# Editing a minibinder against a response regulatory domain

The target was a response regulatory domain-containing protein from Alphaproteobacteria.

Target sequence: MNGANLPPRLLVVEDEPLVRDLIVVELEDAGYDVLEAEDGPTALRLLAEHGDIALLFTDIRLPGGLTGWDIAEKARAIRPGLPVIYTTGYSSDDLRLVAGAHFLKKPYRPAVVIEAIGRFGLLGAA

Starting binder sequence: HLSRLERRKAEVRAKLIGQLRRFREVAIRKGSAEVLAEAEARLANPGLNSEEDMELAQKVRALEAQ

Co-folded model of the target and the binder:
């Protein structure tokens, strides 16, 4: 009984409530299953709880002392090669790029996020 | 029958006015005429507009970081 196609599951880490709510709406509308976290500790808990996360979308700067780099490092220890899209602030002051990292500068548009996810071969369910 | 997405959209719409007012307050405090004008335009016609409101929220966060 394996005929069902499940939507790709994304983890979205964003501390700004309206940005988080709106990007989650747009991603769900595009056919993805979305887990959301407002901070590093919640993101790490969700990563530990859900082995089926197909992509991490995270701010680099987050409250509570953990960064998107820290979250991605932990995620990749569990699942090497997990796609990660980072969002960075208005200025491009994060110059030490990790190989294979994908970056979107703020302000980003939902369509650009969806396009970036699609480049990893992750298409929303119908 | 309402989908989970439709319920989420309704929840976001219910919170939108309060968030736009917060954006206006930040724009005033930080002296940004551009962000102030955008927040006021959105308050004058507050329907859900994910692209505009997400962009505005991201501008406000950048402004707060200054």

All structures and binding effects described here were predicted by computation, and none was measured.

## Trial 1: Q19A and R61E

With Q19A and R61E together, the binder was predicted to outperform the starting sequence. In binder helix 1, Q19 had rested against target L18, which alanine only grazed. In helix 3, binder R61 had formed salt bridges with target E14 and D15 while lying near the positive target K106. Glutamate reversed this arrangement, pairing with K106 but facing the target's acidic E14, D15 and D59.

Pairing with K106 may have outweighed the repulsion, although this trial could not separate the two edits. Both were carried forward into the parent sequence, the best design so far.

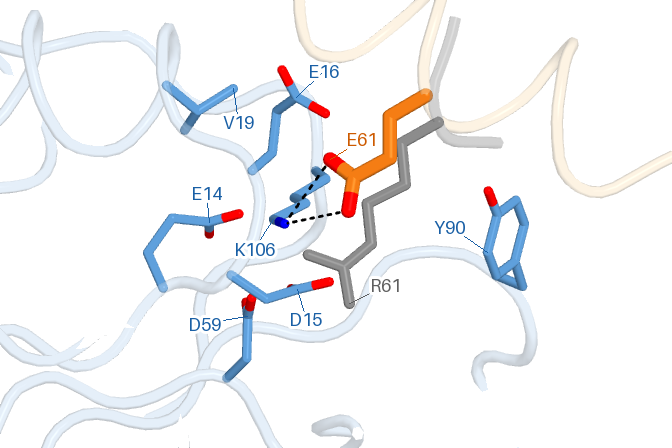
Binder edit R61E near target E14, D15, D59 and K106, with the old side chain in gray, the new one in orange and target residues in blue. Only one of the repeated predictions is pictured each time, with dashes for its possible hydrogen bonds; the discussion ignores those that don't recur across predictions.

## Trial 2: V12T

For V12T, predicted binding to the target was lower than the parent's. Binder V12, in helix 1, had leaned against target D21. Threonine kept that contact and added target L22, but binder A57 lost contact with target L18. Threonine resembles valine with a hydroxyl in place of a methyl group, so the cost may have come from partly burying a polar group. Valine stayed.

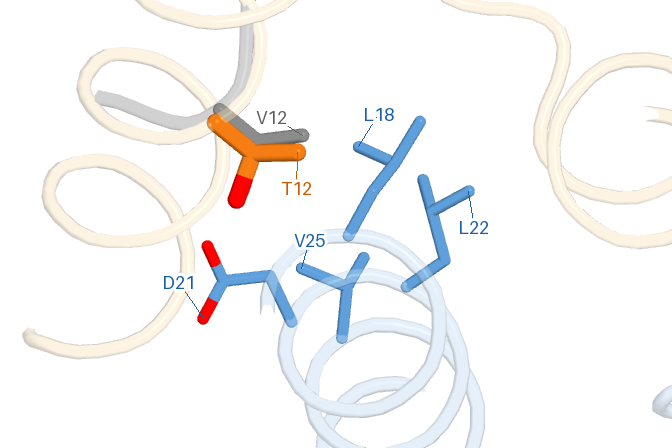
Binder edit V12T with target L18, D21, L22 and V25.

## Trial 3: A57S

As I read the prediction, A57S was a loss for binding. Binder A57, in helix 3, had sat against target L18, whereas serine only brushed target E16, L18 and V19. Its hydroxyl gained no hydrogen bond, and probably suited the leucine surface less well than alanine's methyl group. The parent sequence was kept.

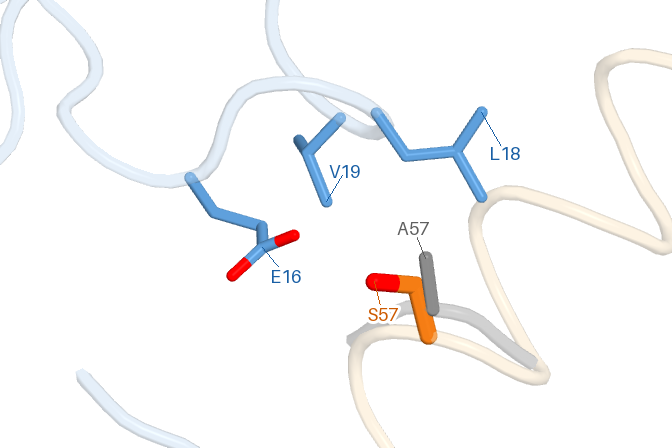
Binder edit A57S with target E16, L18 and V19.

## Trial 4: Q58T

Q58T was a large predicted loss for binding. From helix 3, binder Q58 had touched target V19, K106, P107 and Y108, and had hydrogen-bonded to the Y108 backbone. Threonine retained only P107. Other contacts changed too, including the loss of binder R22's salt bridge with target E16. The short, branched side chain apparently could not span the distance that glutamine had covered, and the edit was dropped.

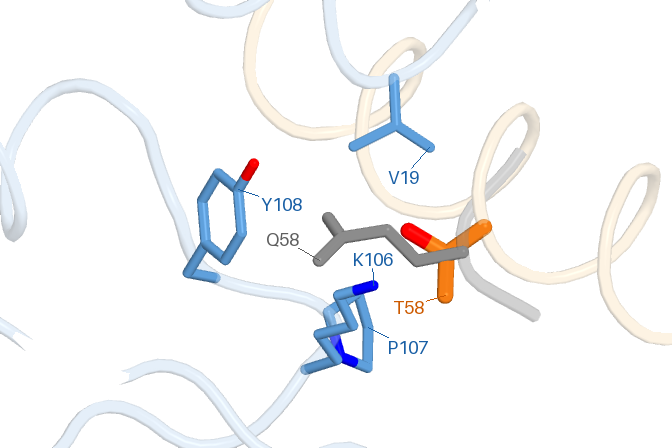
Binder edit Q58T with target V19, K106, P107 and Y108.

## Trial 5: E55R and Q58R

When E55R and Q58R were assessed together, the modelled binder fell far short of the parent sequence. In helix 3, binder E55 had rested on target P107, while R55 found no lasting partner. Binder R58 still reached target V19, K106 and P107, but lost the hydrogen bond to target Y108 and placed a positive charge beside K106.

The salt bridge from binder E61 to that lysine also disappeared. Added positive charge plausibly disturbed this region, though the blame could not be divided between the edits. Neither was kept.

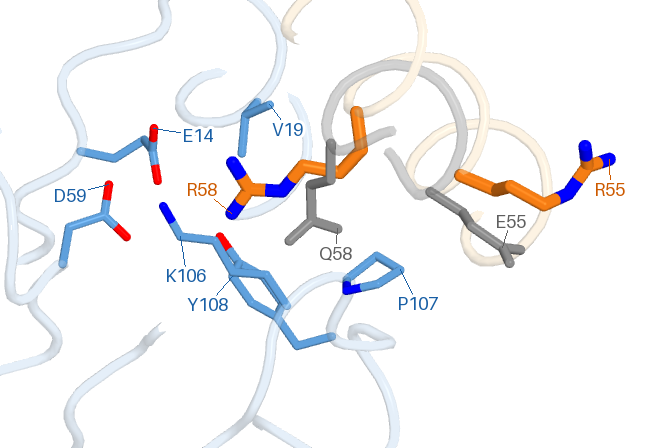
Binder edits Q58R and E55R with target V19, K106, P107 and Y108.

## Trial 6: L5F and R8V

For L5F with R8V, predicted binding was far lower. In helix 1, binder L5 had contacted target E28 and D29. Binder R8 had lain along target V24, V25 and E28, forming salt bridges with E28 and E36.

The variant could not be placed reliably on the target, so its contacts were unknown. Losing arginine's reach and charge beside an acidic surface was a plausible cause, but the bulkier phenylalanine could also have contributed. The parent sequence stood.

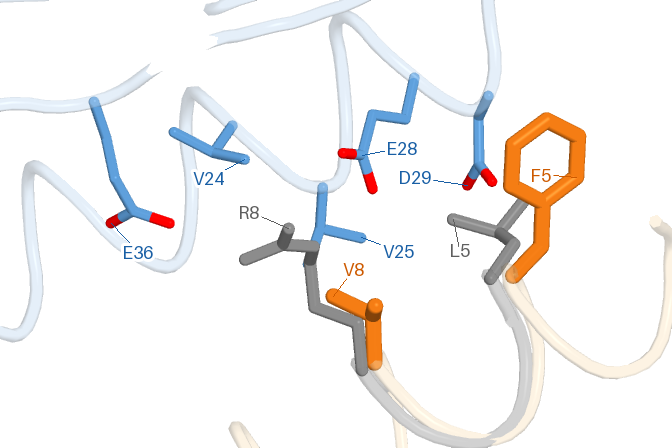
Binder edits R8V and L5F with target V24, V25, E28, D29 and E36.

## Trial 7: A65V

The way I saw it, A65V was a non-event for predicted binding. Binder A65, near the end of helix 3, had lain against target Y90, and valine made only glancing contact with that ring. The extra hydrophobic bulk seemed to buy nothing, so alanine remained.

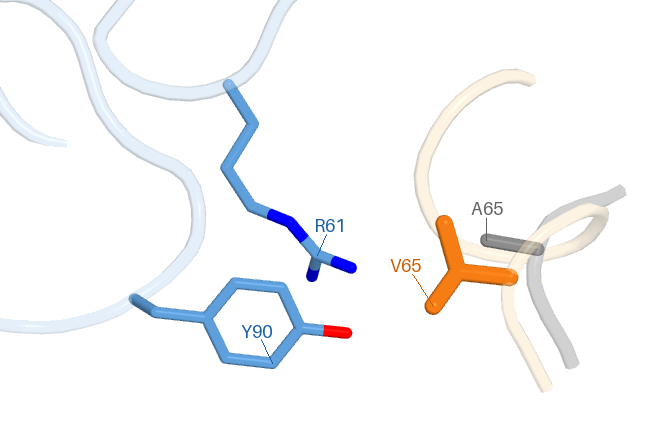
Binder edit A65V with the target's R61 and Y90.

## Trial 8: K15Y

K15Y was a predicted gain for binding. In helix 1, binder K15 had formed a salt bridge with target D21. Tyrosine hydrogen-bonded to the same aspartate and also settled against target L18. Elsewhere, binder R4 gained a salt bridge with target D33, while binder R8 lost its packing against target E28.

Tyrosine probably suited this spot because it could serve two unlike neighbours, offering a ring to the leucine and a hydroxyl to the aspartate. The variant became the parent sequence.

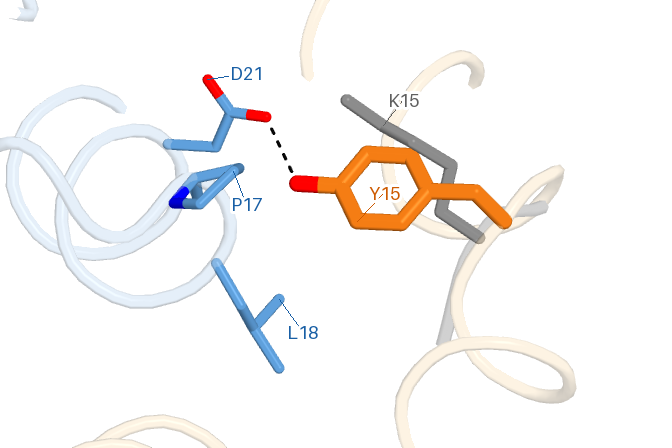
Binder edit K15Y with target P17, L18 and D21.

## Trial 9: Q58R

Assessed alone, Q58R gave a binder predicted to underperform the parent sequence by a wide margin. Binder Q58's contacts with target V19, P107 and Y108 vanished, along with the backbone hydrogen bond, and arginine was left near the similarly charged target K106.

New salt bridges elsewhere, from binder K9 to target D29 and from binder E51 to target R109, did not compensate. Q58R was thus enough to cause a large computed loss without E55R, and it was discarded.

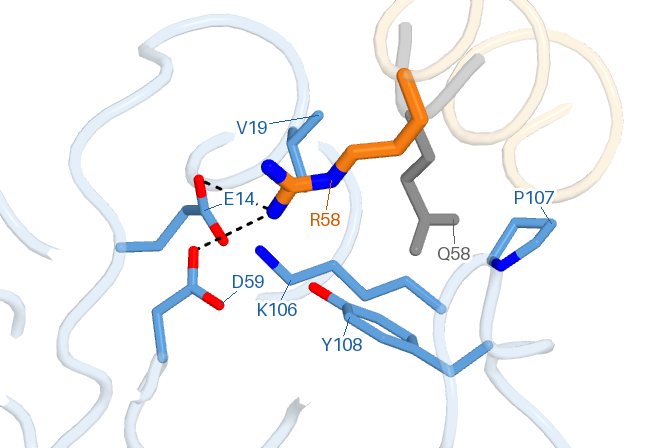
Binder edit Q58R with target V19, K106, P107 and Y108.

## Trial 10: A19M

For A19M, computed binding was much lower. Binder A19, in helix 1, had only skimmed target L18, so a longer hydrophobic side chain might have seemed a natural fit. However, the variant had no dependable predicted position on the target. Crowding was possible, but the similarly sized glutamine had fitted here in the starting sequence, and no contacts were available to explain the result. Alanine was retained.

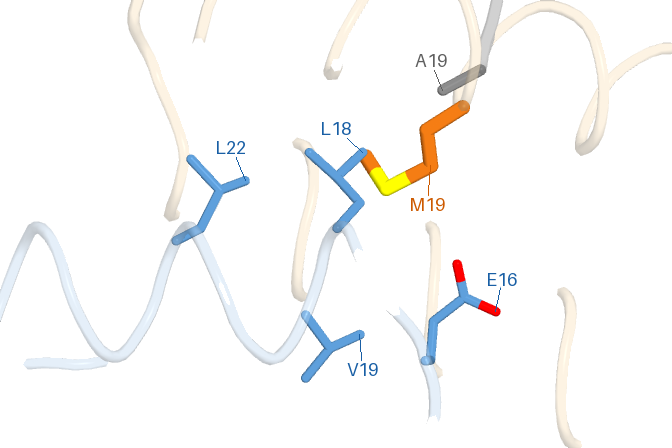
Binder edit A19M, with the variant laid onto the earlier design's pose, beside target E16, L18, V19 and L22.

## Trial 11: Y15M

To my eye, the prediction made Y15M a heavy loss for binding. Binder Y15 had covered target L18 and hydrogen-bonded to target D21, whereas methionine merely brushed D21. The contacts from binder A57 to target L18 and from binder R4 to target D33 went as well. A flexible hydrophobic chain was apparently no substitute for a rigid ring with a polar tip. Tyrosine stayed.

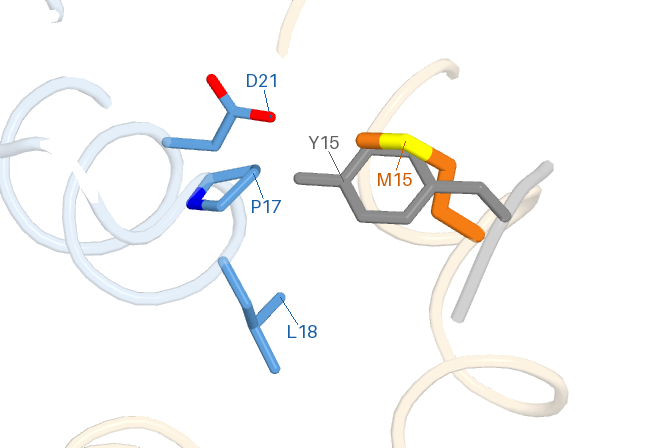
Binder edit Y15M with target P17, L18 and D21.

## Trial 12: Y15R and A62E

Y15R with A62E was a large loss for modelled binding. Binder R15 formed a salt bridge with target D21 but gave up target L18, much like the original lysine. In helix 3, binder E62 kept alanine's contact with target Y90 and added target G89.

Uncovering the leucine may have hurt, as may placing a charge against Y90 without a salt bridge. The two effects could not be separated, and neither edit was carried forward.

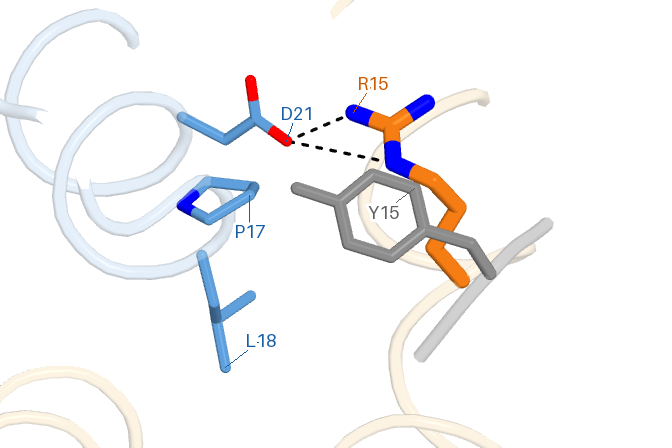
Binder edit Y15R with target P17, L18 and D21.

## Trial 13: R22K

With R22K, the binder was predicted to perform like the parent sequence. Binder R22, in helix 1, had formed a salt bridge with target E16, while lysine made no persistent contact. That bridge therefore seemed to contribute little, as is common for ion pairs that compete with water. The parent sequence kept arginine.

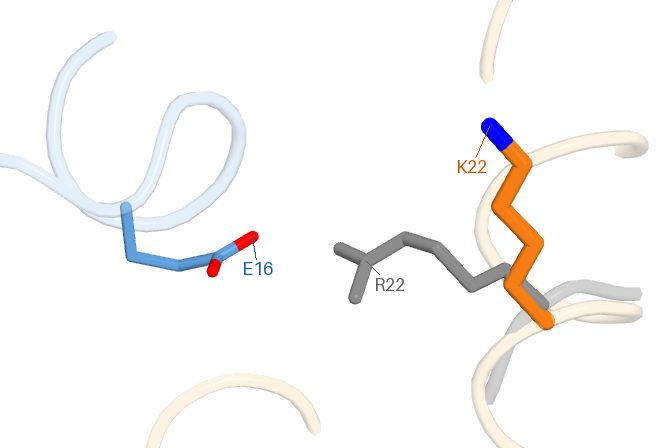
Binder edit R22K with target E16.

## Trial 14: Q58L

For Q58L, expected binding was far lower. Leucine at binder position 58 touched target V19, K106 and P107, but lost target Y108 and had no side-chain group able to hydrogen-bond to its backbone. Binder Y15 also lost its hydrogen bond to target D21.

Threonine, arginine and leucine had all forfeited the Y108 bond, suggesting that glutamine's precisely placed amide mattered more than simply filling the space. Glutamine remained.

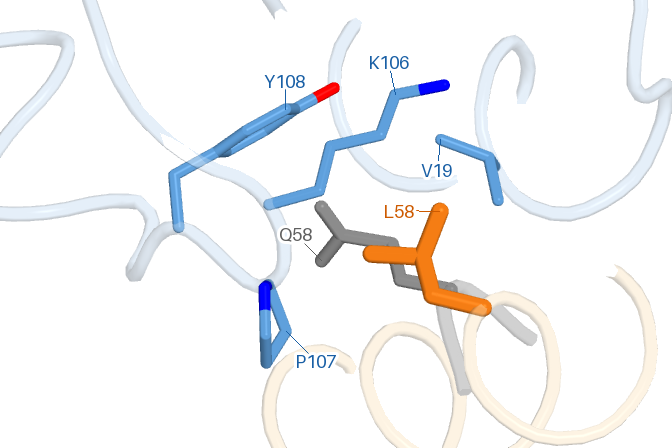
Binder edit Q58L with target V19, K106, P107 and Y108.

## Trial 15: E61R

I read E61R as a large predicted loss for binding. Restoring arginine at binder position 61 exchanged the salt bridge with target K106 for one with target D15, and removed the apparent repulsion from target E14, D15 and D59. Binder R4 also lost its bridge to target D33.

A simple tally of nearby charges would have favored arginine, so the contacts did not fully explain the result. Still, this reversal isolated one edit from trial 1 and supported glutamate, perhaps because K106 was the more useful partner. E61 was kept.

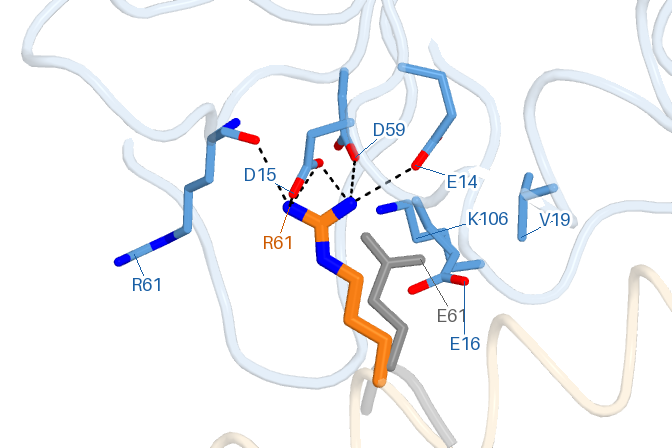
Binder edit E61R with target E14, D15, D59 and K106.

## Trial 16: R4T and Y15I

R4T with Y15I was a large computed loss for binding. Early in helix 1, binder R4 had formed salt bridges with target E28 and D33 and a hydrogen bond to the backbone of target V34. Threonine held none of these. Binder I15 still met target L18 but could not hydrogen-bond to target D21. Both edits removed polar contacts, so either could have driven the loss. The parent sequence was unchanged.

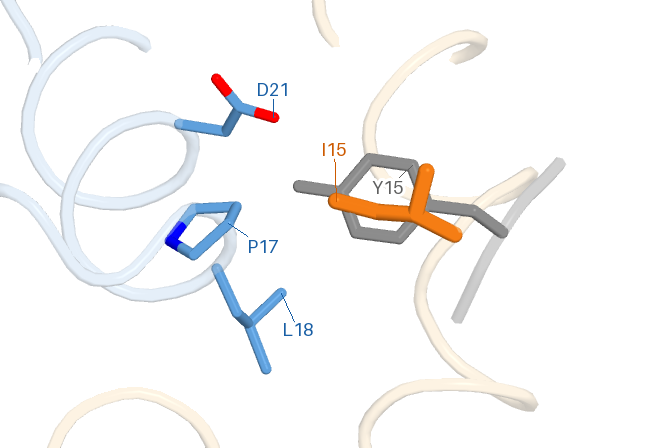
Binder edit Y15I with target P17, L18 and D21.

## Trial 17: Y15R and R22E

Carrying Y15R and R22E, the binder was predicted to underperform the parent sequence. Binder R15 again paired with target D21 and left target L18. Binder E22 lost arginine's bridge to target E16 and found no replacement, while binder M54 lost contact with target V19 and R109.

Because the E16 bridge had seemed dispensable in trial 13, losing tyrosine was the likelier cause, although reversing a charge could have carried its own cost. Both edits were dropped.

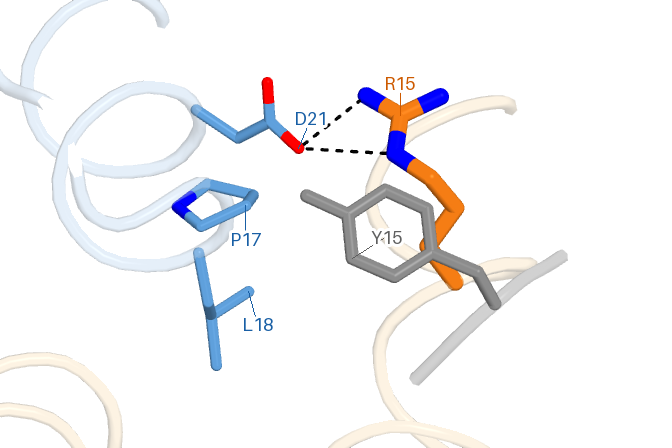
Binder edit Y15R with target P17, L18 and D21.

## Trial 18: D53Y

For D53Y, predicted binding was higher. Binder D53, in helix 3, had scarcely reached target L18 and L22. Tyrosine nestled against target L18, V19 and L22 and hydrogen-bonded to target E16. An aromatic ring probably suited this hydrophobic patch better than a carboxylate did.

The binder also shifted on the target, so the gain may not have been purely local. Binder R8 and K9 gained salt bridges with target D21 and D29, respectively, while binder R4, L5 and R8 lost their respective contacts with target D33, V25 and V24. The edit was kept.

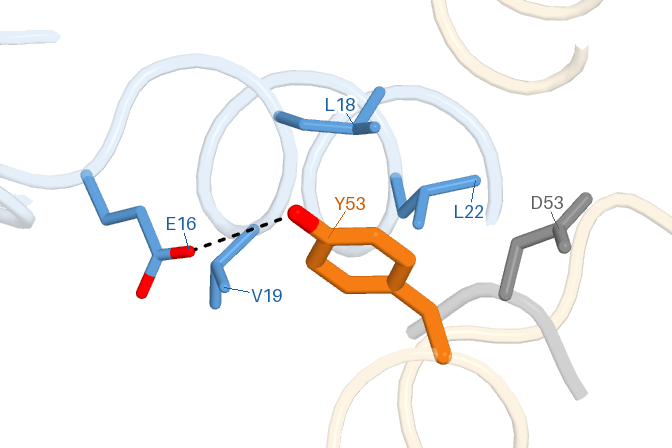
Binder edit D53Y with target E16, L18, V19 and L22.

## The final design

The best design combined K15Y, Q19A, D53Y and R61E. It was predicted to bind far better than the starting sequence, and its interface was modelled with confidence.

Final binder sequence: HLSRLERRKAEVRAYLIGALRRFREVAIRKGSAEVLAEAEARLANPGLNSEEYMELAQKVEALEAQ

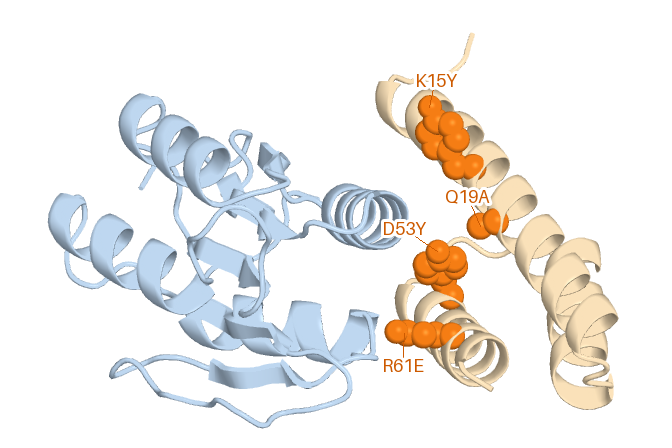
The whole final complex, with the target in pale blue, the binder in pale orange and the side chains that differ from the start as orange spheres.

## What this target wants from a binder

The predictions favored covering the target's hydrophobic L18, V19 and L22 while hydrogen-bonding to the acids beside them. Tyrosine did this at binder positions 15 and 53. Nearby, the nonpolar binder residues V12 and A57 were preferred to their hydroxyl-bearing counterparts. Near target K106 to Y108, the predictions favored glutamine at binder position 58 and glutamate at 61.

The preferences at positions 15, 57, 58 and 61 were established before the binder shifted. In the final model, binder Q58 lay against target Y90, and binder Y15, A57 and E61 were no longer among the main contacts. Binder M54 spanned target V19 and K106 to Y108, flanked by binder E51 and E55. Binder L16 and L48 met target L18 and L22, respectively, and binder S50 hydrogen-bonded to target E26. Binder L5 lay against target E28 and D29, while the positive binder R8 and K9 paired with target D21, D29 and E36. Apart from Q58, these contacting residues were never edited alone, so their individual importance remained an inference.

The predictions argued against arginine at binder positions 58 and 61, threonine or leucine at 58, and methionine at 15 or 19. Paired edits that removed binder R4 or R8 also fared poorly. Overall, they favored side chains that combined close packing with a well-placed hydrogen bond, whereas an extra salt bridge was no guarantee of better predicted binding.